The binder covers a helical face of the flagellar protein FliS from Planctomycetota, where exposed hydrophobic side chains run between acidic patches, with a histidine and a lysine along one edge. It is a nanobody, numbered sequentially along the chain rather than by an antibody scheme. All structures and binding outcomes here come from prediction, and none from an assay.

Target sequence: MEPLKQYQRRKFDSGLTRIEILLKLYDRLIGDLEMCRDAQREKNDSLLVKHQLDTHKAMTAILSGLRPEENEIAFNIARLLHFIMQKIDQDDYEPAIKIANSIQSGFRQIADQAIEMEHNGEIEPLPMTDSYESVG

Starting nanobody: DVQLQESGGGLVQAGGSLRLSCAASGSISSLFMVGWWRQAPGKEREFVARIISGGSILLADSVKGRFTISIDSAENTLALQMNRLKPEDTAVYYCFAVKNNFYWGQGTQVTVSS

Backbone model:
């Protein structure tokens, strides 16, 4: 049994990777922001407040994983997340949604490149224990 | 780890006023959101008012023009001024806050007699 074959099987059998977890957190944030926008348009105040709470939870989860003092990319992402918080405070969800999508698209492109390089044998597959705190 | 305690509930005649207060164990200014929900007998909990960290205020349509929400930073309290009260405002009023989690007070009864 060849080591590379076993390693690739372990990769496919493992749960979510660190980058996949981060992408799911941005999916949640974007969805919550869209629900805020929709609830505001429908003038459903109770639903808006519930979605604002969920948005805050998603933002807090993402921010807790950043190390802005250690990484210029993480610092710039934290600044963009702060801008999203300002737009939430202003009840202005469209700019927040656009920025959140841009951040997620950047991470998705990185994830796709890592998978492609791994498939081509250019790098070792991602370890299960990598911290996403170094991904800005 | 945020403890909330409501006060100021009671019985009042229709057209009257009450002021609810909510004391917090930590700094209210450090919270993402603070506000009030209410629950009338046999009904679901209903949003009343909230302030978010940027200062934006949201009031339910049913209380606009009658209720005012504010923070007293010096006293570290959240307040709900309720004017021109109606029997339909009868409910248990809950103070609520968001920091790292959701926190609720135990509620204070407001009863508006006709």
């Amino acid at each position: 049994m060849e080591p590379l074959k076993q390693y690739q099987r372990r990769k496919f059998d493992s749960g979510l990777t660190r980058i996949e977890i981060l992408l799911k957190l941005y999916d949640r944030l974007i969805g919550d922001l869209e629900m805020c926008r929709d609830a505001q348009r429908e003038k459903n105040d109770s639903l808006l407040v519930k979605h604002q709470l969920d948005t805050h939870k998603a933002m807090t989860a993402i921010l807790s994983g950043l190390r802005p003092e250690e990484n210029e990319i993480a610092f710039n992402i934290a600044r963009l997340l702060h801008f999203i918080m300002q737009k939430i405070d202003q009840d202005d969800y469209e700019p927040a949604i656009k920025i959140a999508n841009s951040i997620q698209s950047g991470f998705r492109q990185i994830a796709d490149q890592a998978i492609e390089m791994e498939h081509n044998g250019e790098i070792e597959p991602l370890p299960m224990t990598d911290s996403y705190e170094s991904v800005g | 780890d945020v403890q909330l305690q409501e006060s100021g509930g009671g019985l009042v005649q229709a057209g009257g006023s009450l002021r609810l207060s909510c004391a917090a164990s930590g700094s209210i200014s450090s919270l993402f959101m603070v506000g009030w929900w209410r629950q009338a007998p046999g009904k679901e909990r209903e949003f009343v008012a909230r302030i978010i960290s940027g200062g934006s205020i949201l009031l339910a349509d049913s209380v606009k023009g009658r209720f005012t929400i504010s923070i007293d930073s010096a006293e570290n309290t959240l307040a709900l001024q309720m004017n021109r009260l109606k029997p339909e405002d009868t409910a248990v009023y809950y103070c609520f806050a968001v920091k790292n989690n959701f926190y609720w007070g135990q509620g204070t009864q407001v009863t508006v007699s006709s």

Initially, the binder's M33, F96, V98 and F102 gather around target L53. Its framework F47 lies across target D45, S46 and V49, while CDR2 reaches target Q52, D89 and D91. Each round mutates the best design so far, which I call the template. All mutations are in the binder.

Round 1 is F32T, replacing a CDR1 phenylalanine that rests against target H56. This is predicted to impair binding. The model no longer places the binder with confidence, perhaps because threonine is too short to cover the histidine as an aromatic ring can.

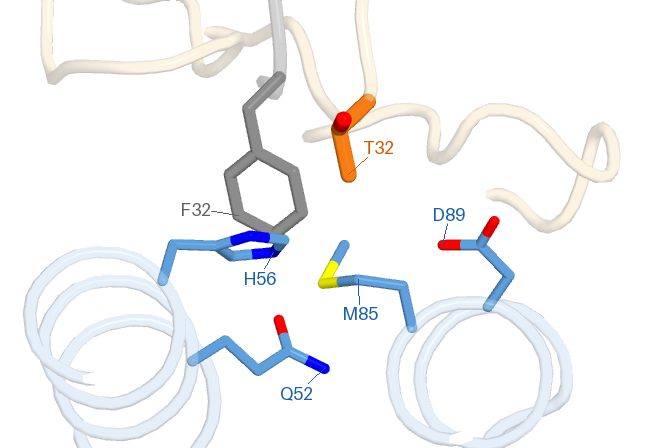
F32T near target Q52, H56, M85 and D89, with the old side chain gray, the new one orange and target residues blue. These views use one predicted model apiece and draw its polar contacts as dashes; the discussion ignores those that don't recur across predictions.

Round 2 tries F32M/S56P/F96Y. F32 meets target H56, S56 in CDR2 hydrogen-bonds to target D91, and F96 in CDR3 contacts target L53. The variant is predicted to underperform the template, and has no reliable pose. Losing a ring, constraining a loop and putting a hydroxyl beside leucine could each contribute.

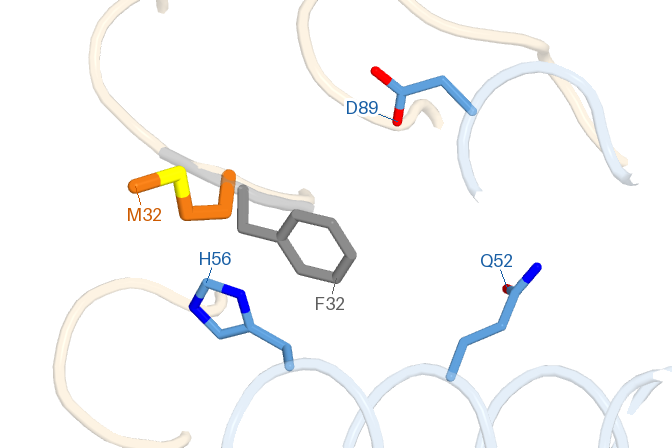
F32M near target Q52, H56 and D89, with the variant overlaid on the earlier design's pose.

Round 3, S56V/F102D, changes the serine bonded to target D91 and a CDR3 ring lying against target L53 and K57. The computed call is a gain, so this becomes the template. V56 sits against target Q90 and D91, and D102 keeps contact with L53, although binder G54 loses its backbone hydrogen bond to D89. An acid may suit the neighborhood of K57, but neither mutation can be credited separately.

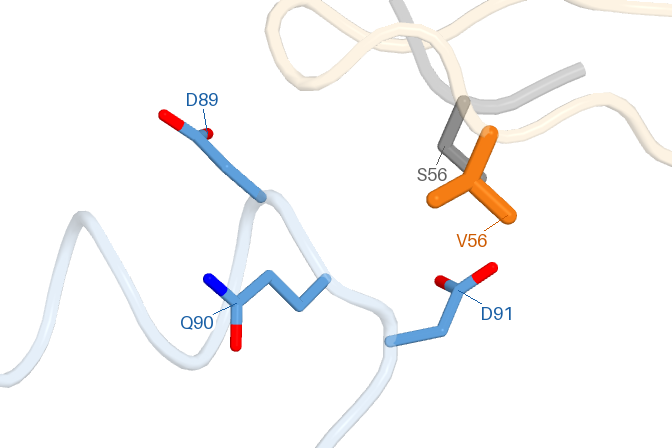
S56V beside target D89, Q90 and D91.

Round 4 is V56I, adding one carbon to the valine that touches target Q90 and D91. The mutant is expected to bind much less avidly than the template. No convincing pose emerges, which suggests that this polar edge accommodates the longer branched side chain poorly.

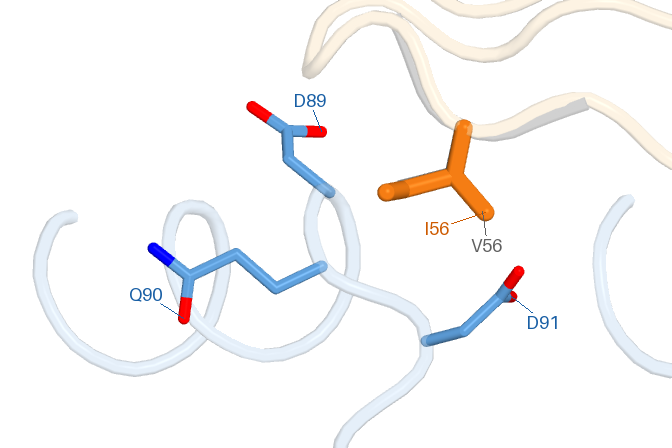
V56I beside target D89, Q90 and D91.

Round 5 combines F32K/L58S/F96L. In the template, F32 contacts target Q52, H56 and I88, L58 in CDR2 leans on D45, and F96 just grazes V49. Predicted affinity drops sharply, and the placement becomes uncertain. Removing nonpolar bulk at three sites is a plausible cause, though their shares are unknown.

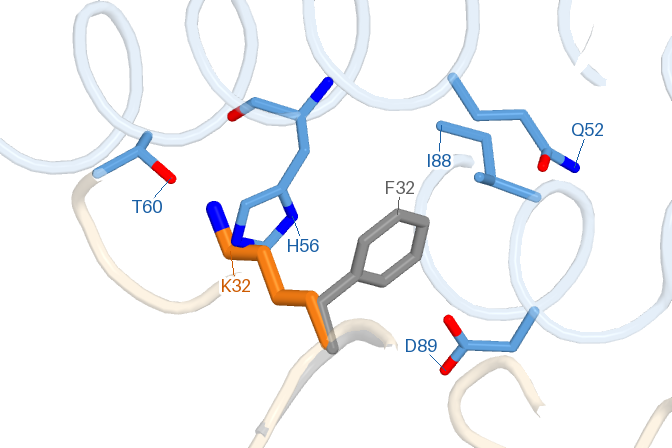
F32K near target Q52, H56, T60, I88 and D89, with the variant overlaid on the earlier design's pose.

Round 6, V56H, returns to the valine against target Q90 and D91. It weakens predicted binding. The histidine touches target D89 and Q90 and hydrogen-bonds to the D89 backbone. Binder F47 gains a backbone hydrogen bond to target S46, but F32 loses I88. Fitting the ring may shift the binder at F32's expense. Since it costs less than isoleucine, size alone cannot explain this position.

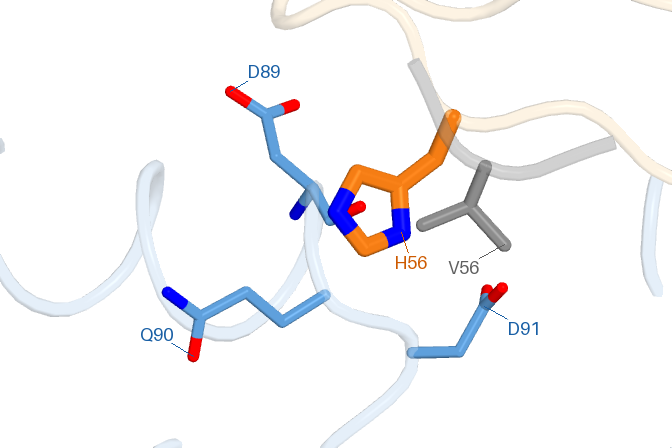
V56H beside target D89, Q90 and D91.

Round 7 is F32H/G54H/L59H. F32 lies against target Q52, H56 and I88, while G54 and L59 only brush D89 and D45, respectively. This design is expected to fall far short of the template, and its pose is unreliable. A more polar ring at 32 or crowding at the former glycine could be responsible.

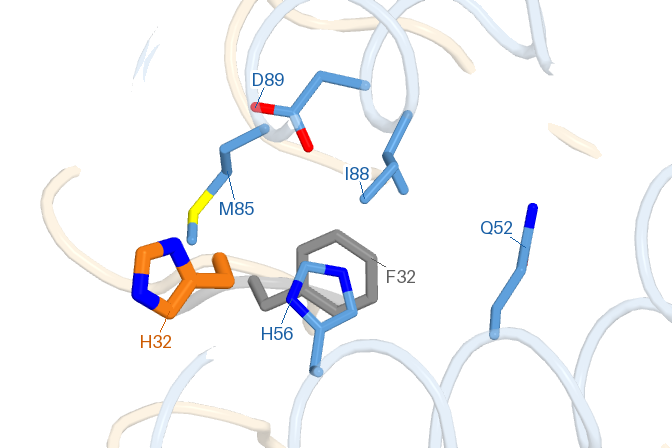
F32H near target Q52, H56, M85, I88 and D89.

Round 8 tests M33E/L58F/N101G. M33 in CDR1 contacts target V49 and Q52, L58 meets D45, and N101 in CDR3 skims L53 and K57. The modelled result is a large loss, with no dependable pose. Burying a charge beside V49 could be costly, but the other mutations may matter too.

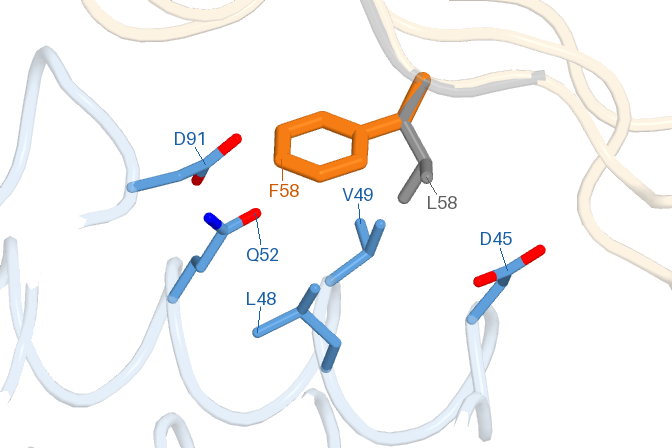
L58F near target D45, L48, V49, Q52 and D91, with the variant overlaid on the earlier design's pose.

Round 9 is I52L, at a CDR2 residue resting against target D89. The mutant is expected to bind more avidly, and it becomes the template. Leucine touches the same target residue, so the contacts don't explain the gain. Moving the branch away from the backbone may simply give a better fit.

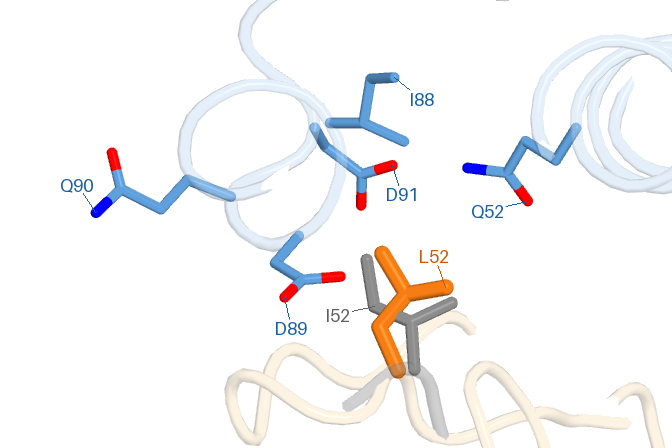
I52L near target Q52, I88, D89, Q90 and D91.

Round 10, L58Y, replaces the leucine against target D45. Computed affinity worsens greatly. The model cannot settle on a pose, and my guess is that an aromatic ring is the wrong shape for this spot.

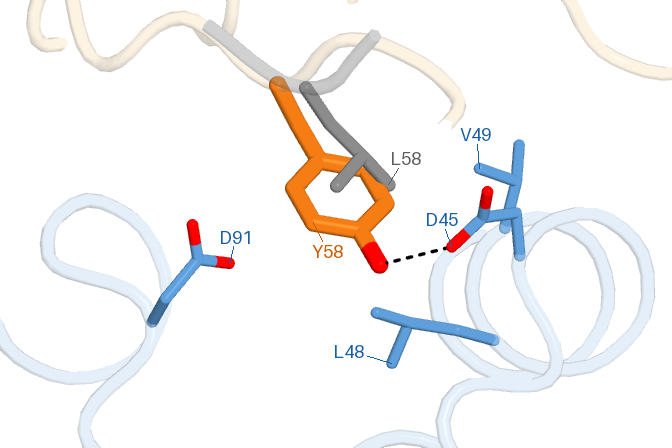
L58Y near target D45, L48, V49 and D91.

Round 11 is V56S/K99S/N100S. V56 touches target Q90 and D91. In CDR3, K99 makes a backbone hydrogen bond to target H56, and N100 is in marginal contact with K57. The combination is predicted to improve binding and is carried forward.

The restored S56 now hydrogen-bonds to the target D89 backbone, S99 keeps the bond to target H56, and S100 has no lasting contact. Binder G54 regains its bond to D89, M33 picks up L53, and L52 picks up I88. In exchange, F32 loses I88, M33 loses Q52, and framework W37 loses S46. Better hydrogen bonding at D89 could account for the gain, as could removing a positive charge near target K57.

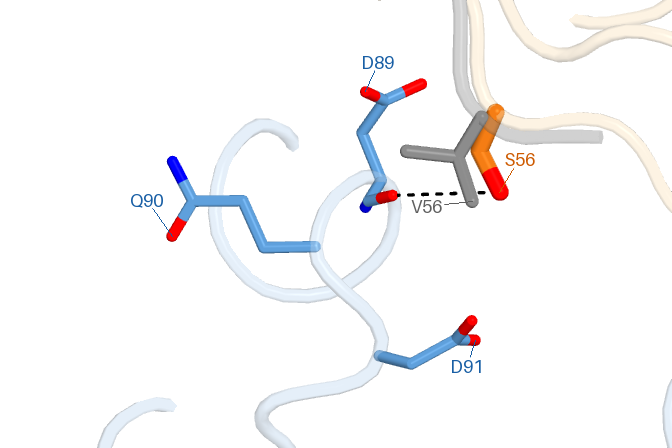
V56S beside target D89, Q90 and D91.

Round 12 pairs S53V/L58F. Binder S53 in CDR2 grazes target D89, and L58 sits against D45. The pair is predicted to bind far more weakly than the template. V53 makes no stable contact, while F58 spreads over target D45, L48 and V49. Binder W37 gains target S46 and V49, and F47 gains a backbone hydrogen bond to S46. These extra contacts don't explain the loss, though it agrees with the earlier trouble with rings at 58.

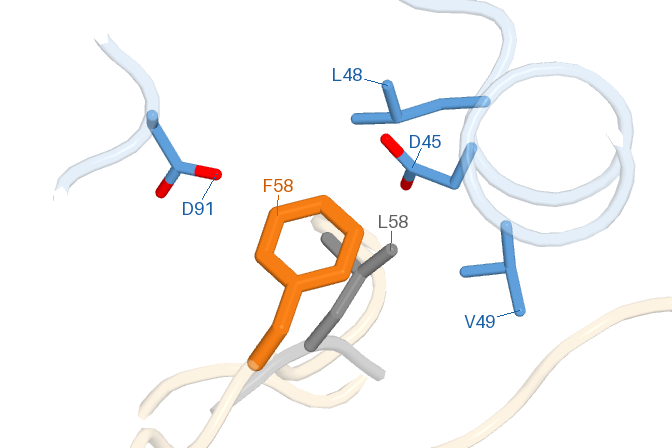
L58F near target D45, L48, V49 and D91.

Round 13 is S29L, at a CDR1 serine with no consistent target contact. The predicted call is a loss. Leucine finds no partner either, so any explanation is indirect, perhaps a change in loop shape.

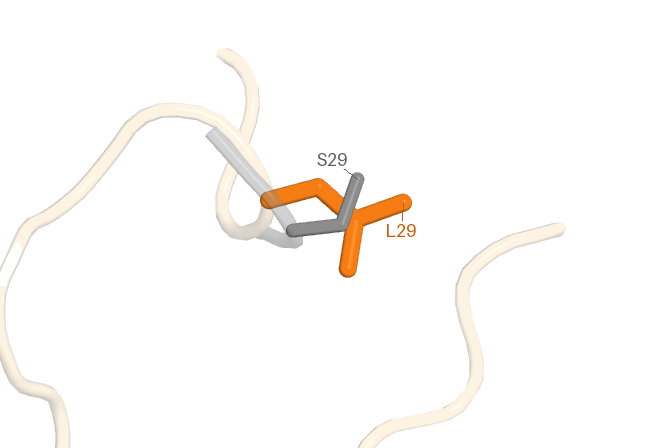
S29L, with no target residue close enough to be drawn.

Round 14 tries M33F/L58F/D102E. M33 contacts target V49 and L53, L58 meets D45, and D102 by now forms a salt bridge with K57. The mutant is expected to bind much less tightly, and it lacks a trustworthy pose. Two new rings may crowd the interface, so this says little about glutamate itself.

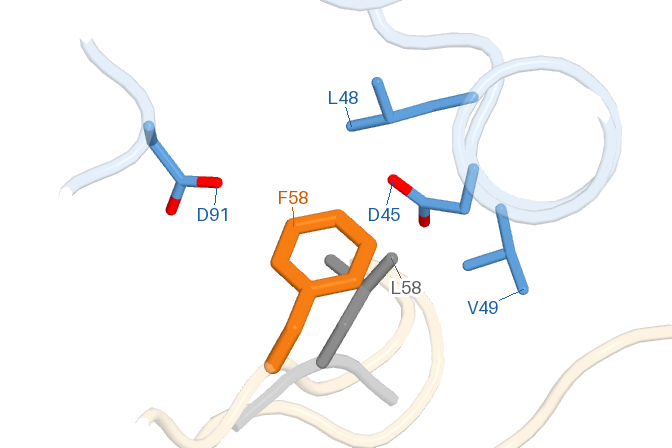
L58F near target D45, L48, V49 and D91.

Round 15, V98G, removes a CDR3 side chain that lies against target L53. Modelled affinity improves, and the mutation is kept. G98 hardly reaches L53, but binder F32 now contacts it, and W37 gains target V49. Taking out the valine seems to let larger side chains settle onto the hydrophobic strip.

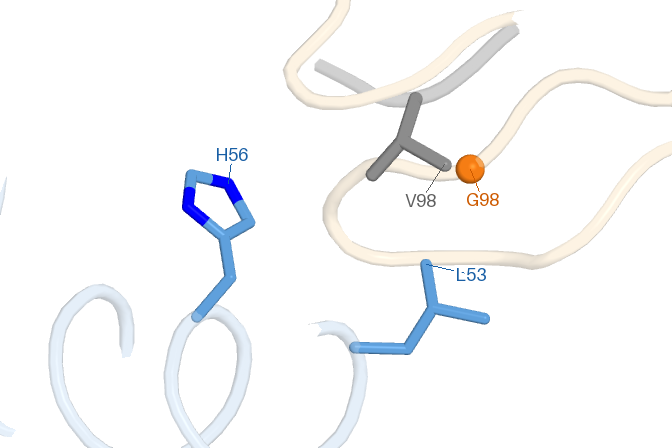
V98G beside target L53 and H56.

The best design overall carries I52L/V98G/K99S/N100S/F102D, with position 56 back at serine. It is predicted to bind far better than the starting nanobody, with a confidently modelled interface.

Final nanobody: DVQLQESGGGLVQAGGSLRLSCAASGSISSLFMVGWWRQAPGKEREFVARILSGGSILLADSVKGRFTISIDSAENTLALQMNRLKPEDTAVYYCFAGSSNDYWGQGTQVTVSS

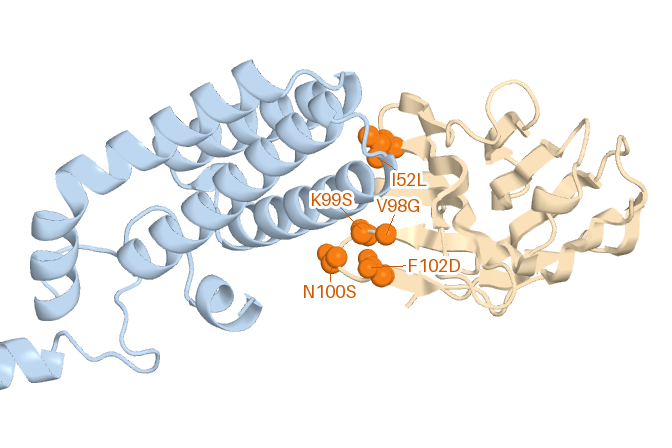
The whole final complex, with the target pale blue, the binder pale orange and side chains that differ from the start as orange spheres.

The predictions favor nonpolar cover for target V49 and L53, supplied by binder F32, M33, W37, F47 and F96, with glycine at 98 apparently making room. Keep phenylalanine at 32, where it also spans target Q52, H56 and I88. Every variant replacing it fares worse, although only threonine is tested alone.

Around target D89, the favored CDR2 has leucine at 52, with G54 and a small serine at 56 providing hydrogen bonds, while R50 bonds to target Q52. An aspartate at 102 complements target K57, though its benefit is never isolated. Leucine is the preferred residue at 58, against target D45, and the like charge of binder D61 nearby remains untested.

The predictions argue against aromatic rings at 58, isoleucine or histidine at 56, and leucine at 29. On this surface they appear to reward a close fit over added bulk or extra contacts.